# Designing a minibinder for a ribonuclease P protein

The target is the ribonuclease P protein component from Oscillospiraceae.

Target sequence: MKRAVTLKENYEFRRMYQKGASAVGGGMVVYCRKNRLDHNRLGITVSVKLGHAVVRNRARRRLREVYRLHTPQLKKGYDVVLVARGRTATCPWKDLNETFLRLCRKLDLLEAAE

Starting binder: QSDIDIAARLALGAKDEDRVIAIAARGFHLMAEKGDRALRRMYRELDRRLRRAGKERYAEVLTATYREFIGQ

Backbone model:
């Protein structure tokens, strides 16, 4: 199931930016905000300044995959925006995953383990 | 201009340096879509306002975020 939200929706992005909780790591920034749905929605932001199209597409793909792999661990009912940083495309895969989970834990986005 | 004013208000009210990074990372993304001139203007205005408010650590964090953003 695809749950991507583009950041071209100025009103949703502005609300997230102004009112969403955020956490910062070396390979990404995570924003989140409760929604009124029974599922999560994902947005990914990759700056044109990050590099050429190949680099930007890799960063976007790595963030989408990190999110997808950990979806079963996430609480439902949140909009989540992942913002690429300079290291998103190139940092070790292990570090990117650990960062995502650490930031999600800081934001209380993880389901309790059973 | 309203994007710069919003970013400045959020950064001036930020509770810690990580919040400044988050604000800057998204704000620079928004301005970069408008062009290099808009991006530089946002950086310069945020830096000036943070320093005028005595928030020099936040201004340093903003600068580091900007340099990462532009590849320097």

Nothing here comes from a binding experiment; every structure and outcome is a prediction.

## Helices 2 and 4

Q: Binder Phe69, in helix 4, lies against the target's loop residues Ser47 and Lys49. What does p.Phe69Tyr do?

A: It is expected to hurt, so the starting design remains the parent. No reliable binding pose emerges. The added hydroxyl may be hard to accommodate against this loop.

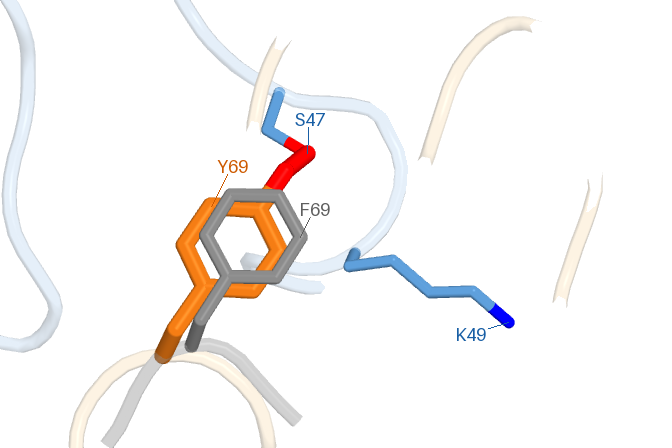
p.Phe69Tyr beside target Ser47 and Lys49, with the old side chain gray, the new one orange and target residues blue. Only one of the repeated predictions is pictured each time, with dashes for its possible hydrogen bonds; only those that persist from model to model count as bonds in the text.

Q: In helix 2, binder Arg19 hydrogen-bonds to target Ser22 and the Tyr17 backbone, while Ala25 grazes target Val29 and Val83. How does p.Arg19Glu/p.Ala25Lys fare?

A: The variant ranks worse, and its placement is uncertain. Glutamate cannot donate arginine's hydrogen bonds, and lysine puts a charge near hydrophobic side chains; either could be responsible.

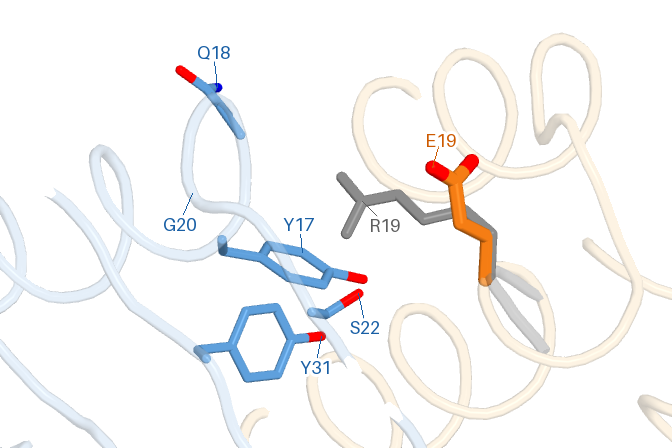
p.Arg19Glu, overlaid on the parent's pose, near target Tyr17, Ser22 and Tyr31.

Q: Binder His29 rests on target Thr45 and Ser47, and Glu68 touches target Gly86 and forms a salt bridge with Arg85. What follows from p.Arg19Val/p.His29Phe/p.Glu68Met, which also replaces Arg19?

A: This is predicted to be harmful, again with no dependable pose. Giving up the polar groups behind the hydrogen bonds and salt bridge may be the cause.

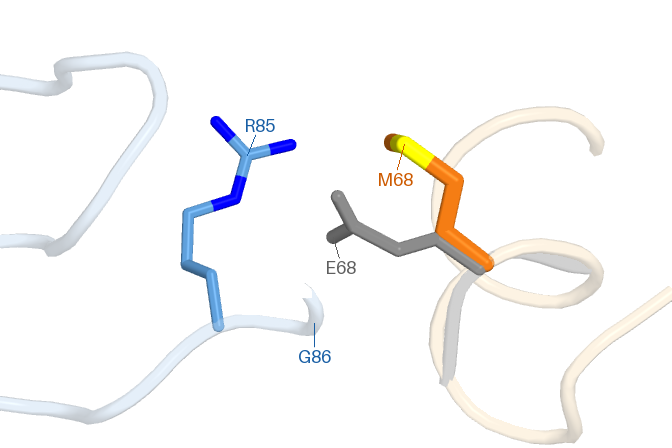
p.Glu68Met, overlaid on the parent's pose, beside target Arg85 and Gly86.

## The surface around target Tyr17 and Tyr31

Q: Binder Arg26, in helix 2, contacts target Phe13, Tyr17 and Tyr31 and hydrogen-bonds to Thr45. What about p.Arg26Leu?

A: It ranks far better and becomes the parent. Leucine nestles against target Tyr17, Tyr31 and Val83. Binder Ala7 now reaches Tyr17, and the Ile23 backbone bonds to Tyr31. This largely hydrophobic patch probably prefers a compact nonpolar group to a partly buried charge.

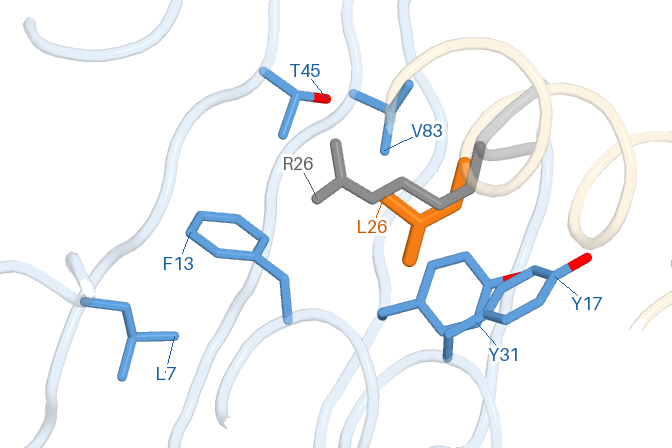
p.Arg26Leu among target Phe13, Tyr17, Tyr31, Thr45 and Val83.

Q: Next door, binder Gly27 only brushes target Tyr17. What is the effect of p.Gly27Gln?

A: The change is expected to hurt. Glutamine touches and hydrogen-bonds to Tyr17, but binder Ala7 and Ile23 lose their hold on that residue. The new contacts seem to displace existing ones.

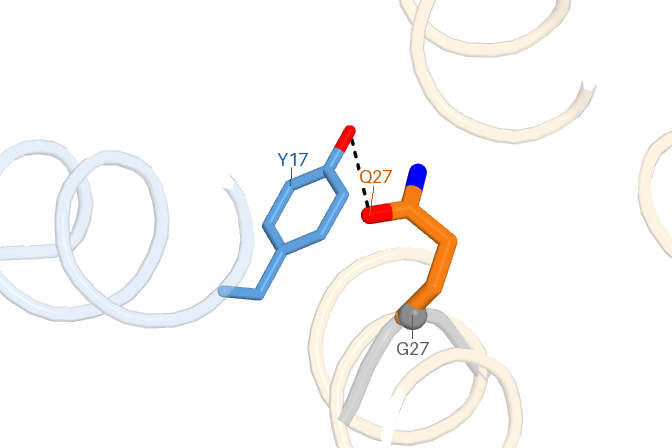
p.Gly27Gln next to target Tyr17.

Q: Binder Leu10, in helix 1, leans on target Tyr17, and Phe69 on target Ser47 and Lys49. How does p.Leu10Gly/p.Phe69Leu compare?

A: The pair is predicted to be tolerated, without displacing the parent. Gly10 makes no lasting contact, while Leu69 meets target Lys49 and Leu50. Neither original side chain looks essential, though a gain could mask a loss.

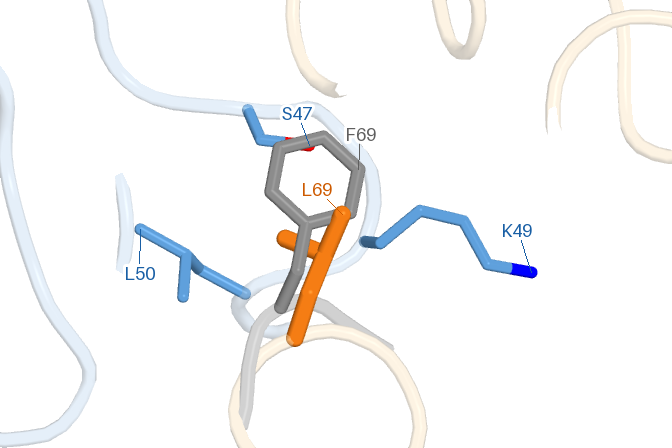
p.Phe69Leu with target Ser47, Lys49 and Leu50.

Q: Binder Asp3, in helix 1, now skims target Arg14, Leu26 occupies the hydrophobic patch, and His29 touches target Thr45. What comes of p.Asp3Thr/p.Leu26Glu/p.His29Ile?

A: It is predicted to be severely damaging, and no trustworthy pose is found. Burying glutamate in the patch is a plausible cause, although the changes are not separated.

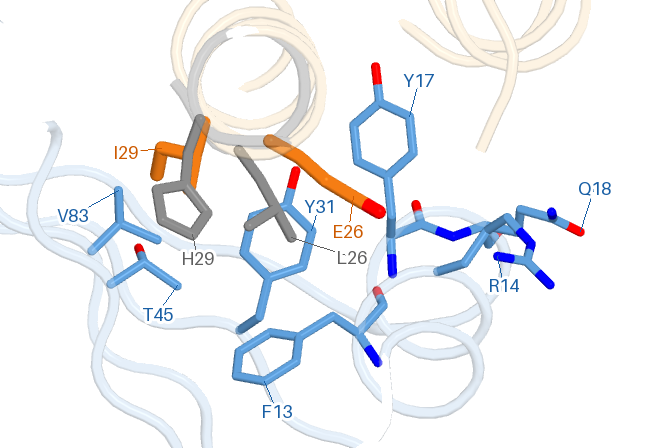
p.His29Ile and p.Leu26Glu, overlaid on the parent's pose, near target Tyr17, Tyr31, Thr45 and Val83.

Q: Binder Asp3 and Gly27 make only glancing contact with target Arg14 and Tyr17, respectively. Where does p.Asp3Tyr/p.Gly27Val rank?

A: Far worse. Both new side chains press on Tyr17, and Tyr3 also on Arg14, but binder Ile23 loses its backbone hydrogen bond to Tyr17. The added bulk may crowd that tyrosine.

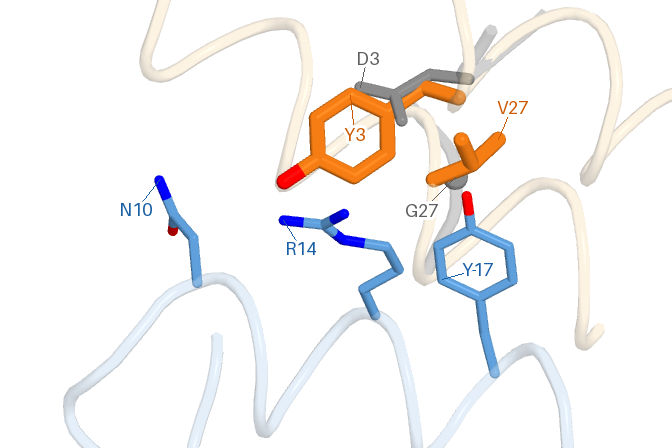
p.Asp3Tyr and p.Gly27Val with target Asn10, Arg14 and Tyr17.

Q: Binder Ile23 touches target Tyr17 and bonds through its backbone to Tyr17 and Tyr31; Leu26 contacts both, plus Val83. What does p.Ile23Val/p.Leu26His do?

A: It is expected to hurt badly. Val23 still touches Tyr17 but lacks the backbone bonds, and His26 misses Val83. A polar ring probably suits the patch less than leucine does.

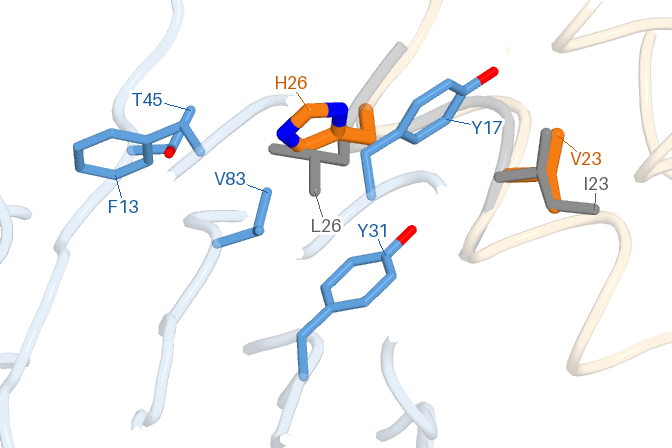
p.Leu26His and p.Ile23Val near target Tyr17, Tyr31 and Val83.

Q: Binder Ala22 sits against target Tyr31 and bonds to it through the backbone. How does p.Asp3Asn/p.Ala22Asp/p.Ile23Leu, which also alters the Arg14 and Tyr17 contacts, fare?

A: The variant ranks far worse and has no convincing pose. Aspartate may be too large and charged for alanine's close fit, but the other changes could contribute.

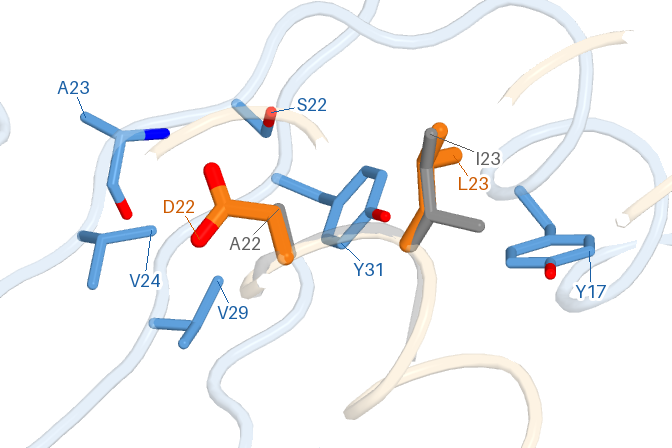
p.Ala22Asp and p.Ile23Leu, overlaid on the parent's pose, near target Tyr17, Val24, Val29 and Tyr31.

## The target's loops and neighboring strands

Q: Binder Glu68 pairs with target Arg85, and Phe69 covers target Ser47 and Lys49. What about p.Glu68Lys/p.Phe69His?

A: This is predicted to be very harmful. His69 keeps those contacts and hydrogen-bonds to Ser47, but Lys68 brings a positive charge close to Arg85. Repulsion in place of a salt bridge is the likely problem.

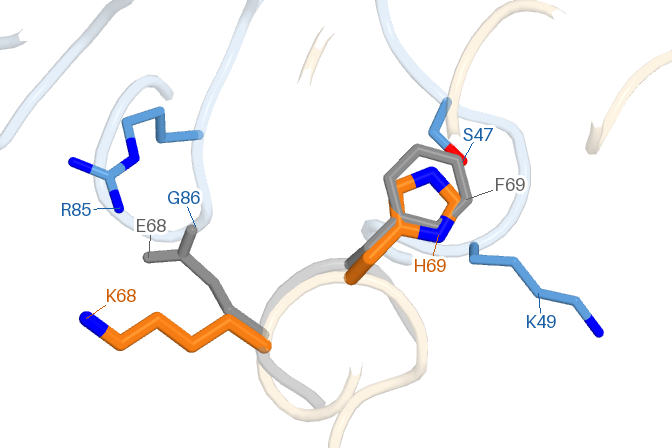
p.Phe69His and p.Glu68Lys with target Ser47, Lys49, Arg85 and Gly86.

Q: Binder Ile23 engages the target's Tyr17 and Tyr31, and His29 its Thr45. What is the result of p.Ile23Val/p.His29Ser?

A: The pair is predicted to be advantageous and becomes the parent. Val23 retains isoleucine's contacts, Ser29 lightly touches target Thr45, Ser47 and Val83, and binder Glu68 bonds to the target's Gly86 backbone. Smaller side chains may let the helix settle. Valine's acceptability here also points toward His26 as the earlier liability.

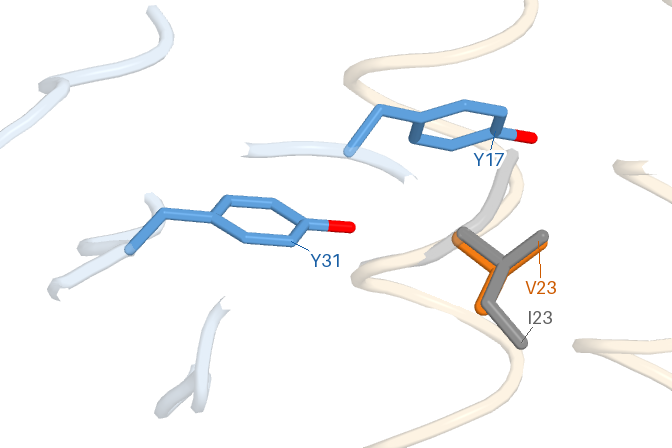
p.Ile23Val beside target Tyr17 and Tyr31.

Q: Binder Gly27 still just grazes target Tyr17. How does p.Gly27Gln do in this parent?

A: It ranks worse here too. Glutamine again bonds to Tyr17 while binder position 23 loses its backbone bond to it, suggesting the same competition. Binder Phe69 also shifts from target Lys49 to Leu50.

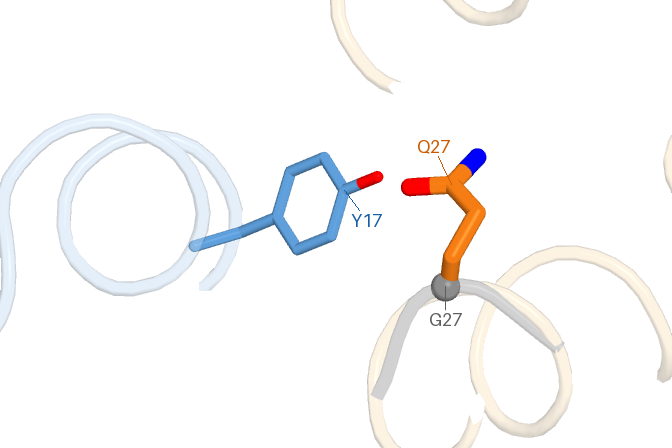
p.Gly27Gln against target Tyr17.

Q: Binder Arg9 has no consistent target contact, Gly27 is near target Tyr17, and Phe69 lies on target Ser47 and Lys49. What does p.Arg9Asp/p.Gly27Gln/p.Phe69Val bring?

A: It is expected to help and is carried forward. The Val69 backbone hydrogen-bonds to target Ser47 and Leu50, and binder Ala32 and Ile70 reach Lys49. Gln27 touches Tyr17, which binder Ala7 and Val23 release. A smaller residue at 69 may let the backbones approach, and Asp9, though making no contact, may suit this positively charged target. No single change can be credited.

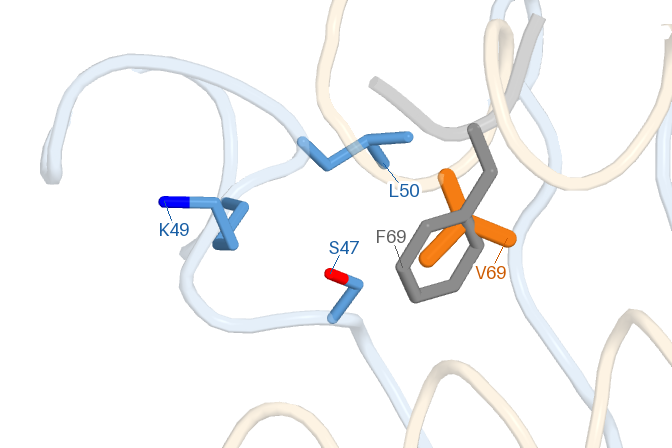
p.Phe69Val with target Ser47, Lys49 and Leu50.

Q: Binder Leu26 now contacts target Tyr17, Tyr31, Thr45 and Val83, while Ala38, in helix 3, has no steady partner. How does p.Leu26Pro/p.Ala38Pro rank?

A: About level with the parent, which stays. Pro26 keeps all but Thr45, and Pro38 remains off the target. Proline usually strains helices, but its nonpolar ring may serve the patch well enough.

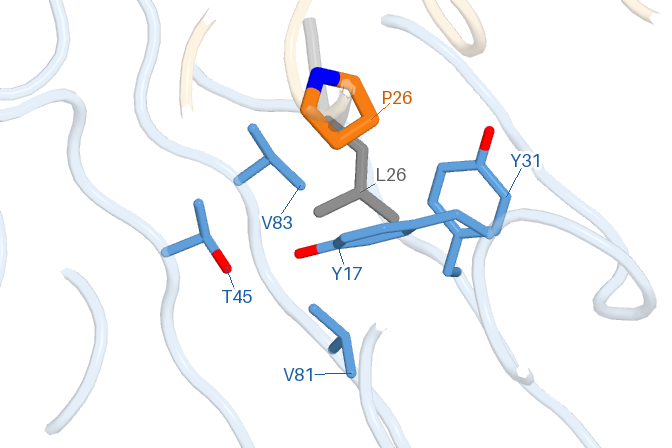
p.Leu26Pro among target Tyr17, Tyr31, Thr45, Val81 and Val83.

Q: Binder Ala32, in helix 2, touches target Lys49. What does p.Ala32Ser do?

A: It is predicted to be harmless but no improvement, and is not kept. Serine meets target Ser47 and bonds to the Val48 backbone. Lost packing, of binder Leu26 on target Thr45 and Leu39 on Lys49, may offset the gain.

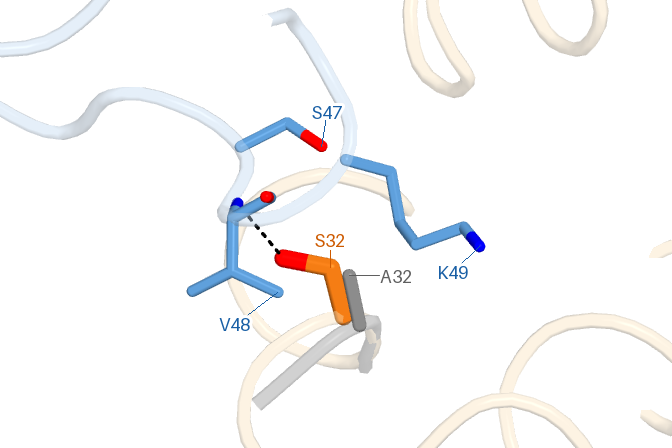
p.Ala32Ser beside target Ser47, Val48 and Lys49.

Q: Binder Asp36, in helix 3, forms a salt bridge with target Lys49. What about p.Asp36Glu?

A: The change is predicted to be tolerated, and the parent stands. The longer acid keeps the bridge and lies along Lys49, while binder Ala32 and Leu39 lose touch with it. The exchange appears even.

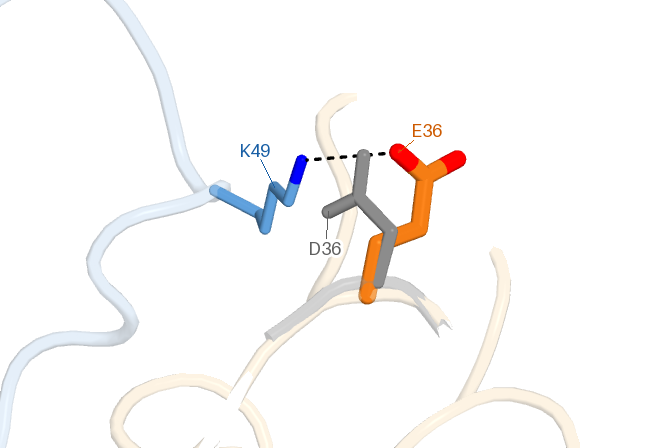
p.Asp36Glu with target Lys49.

## Helix 1

Q: Binder Gln1 brushes target Arg14, Ile6 rests on target Tyr17 and Gln18, and Leu10 on Tyr17. How does p.Gln1His/p.Ile6His/p.Leu10Pro fare?

A: It ranks worse and is dropped. His1 makes no stable contact and His6 only skims Gln18, although Pro10 touches Tyr17 and Gln18. Losing isoleucine's packing, or distorting the helix with proline, could explain it.

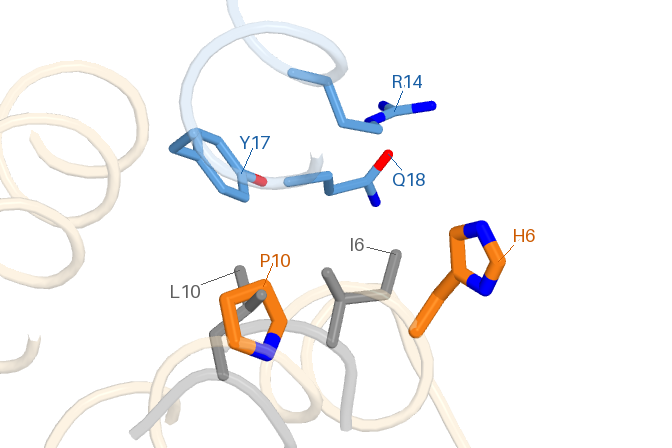
p.Leu10Pro and p.Ile6His near target Arg14, Tyr17 and Gln18.

## What the target favors

The best design carries p.Arg9Asp/p.Ile23Val/p.Arg26Leu/p.Gly27Gln/p.His29Ser/p.Phe69Val. It ranks far better than the start, with a confidently predicted interface.

Final binder: QSDIDIAADLALGAKDEDRVIAVAALQFSLMAEKGDRALRRMYRELDRRLRRAGKERYAEVLTATYREVIGQ

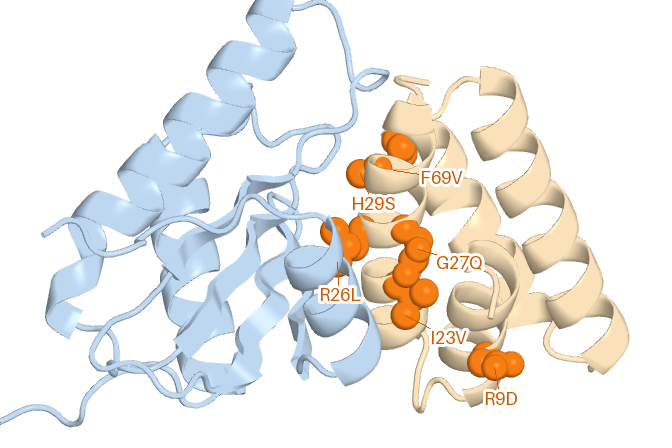
The final complex, with the target pale blue, the binder pale orange and changed side chains as orange spheres.

The predictions most clearly favor a compact nonpolar residue at binder position 26, against target Tyr17, Tyr31 and Val83. Around it they favor Ala22 and Val23, whose backbones bond to target Tyr31, a small residue at 29, and hydrophobic packing from position 6 onto target Tyr17 and Gln18.

At the edges, the favored design keeps Arg19 bonded to target Ser22 and acids at binder positions 3, 36 and 68, facing target Arg14, Lys49 and Arg85. Valine at 69 accompanies backbone pairing with the target's Ser47–Leu50 loop.

The predictions disfavor tyrosine at 69 and, judging from combined changes, charged or polar residues at 26, aspartate at 22 and a positive charge at 68. Added bulk at 27 calls for caution: glutamine there ranks worse alone and is carried forward only alongside other changes.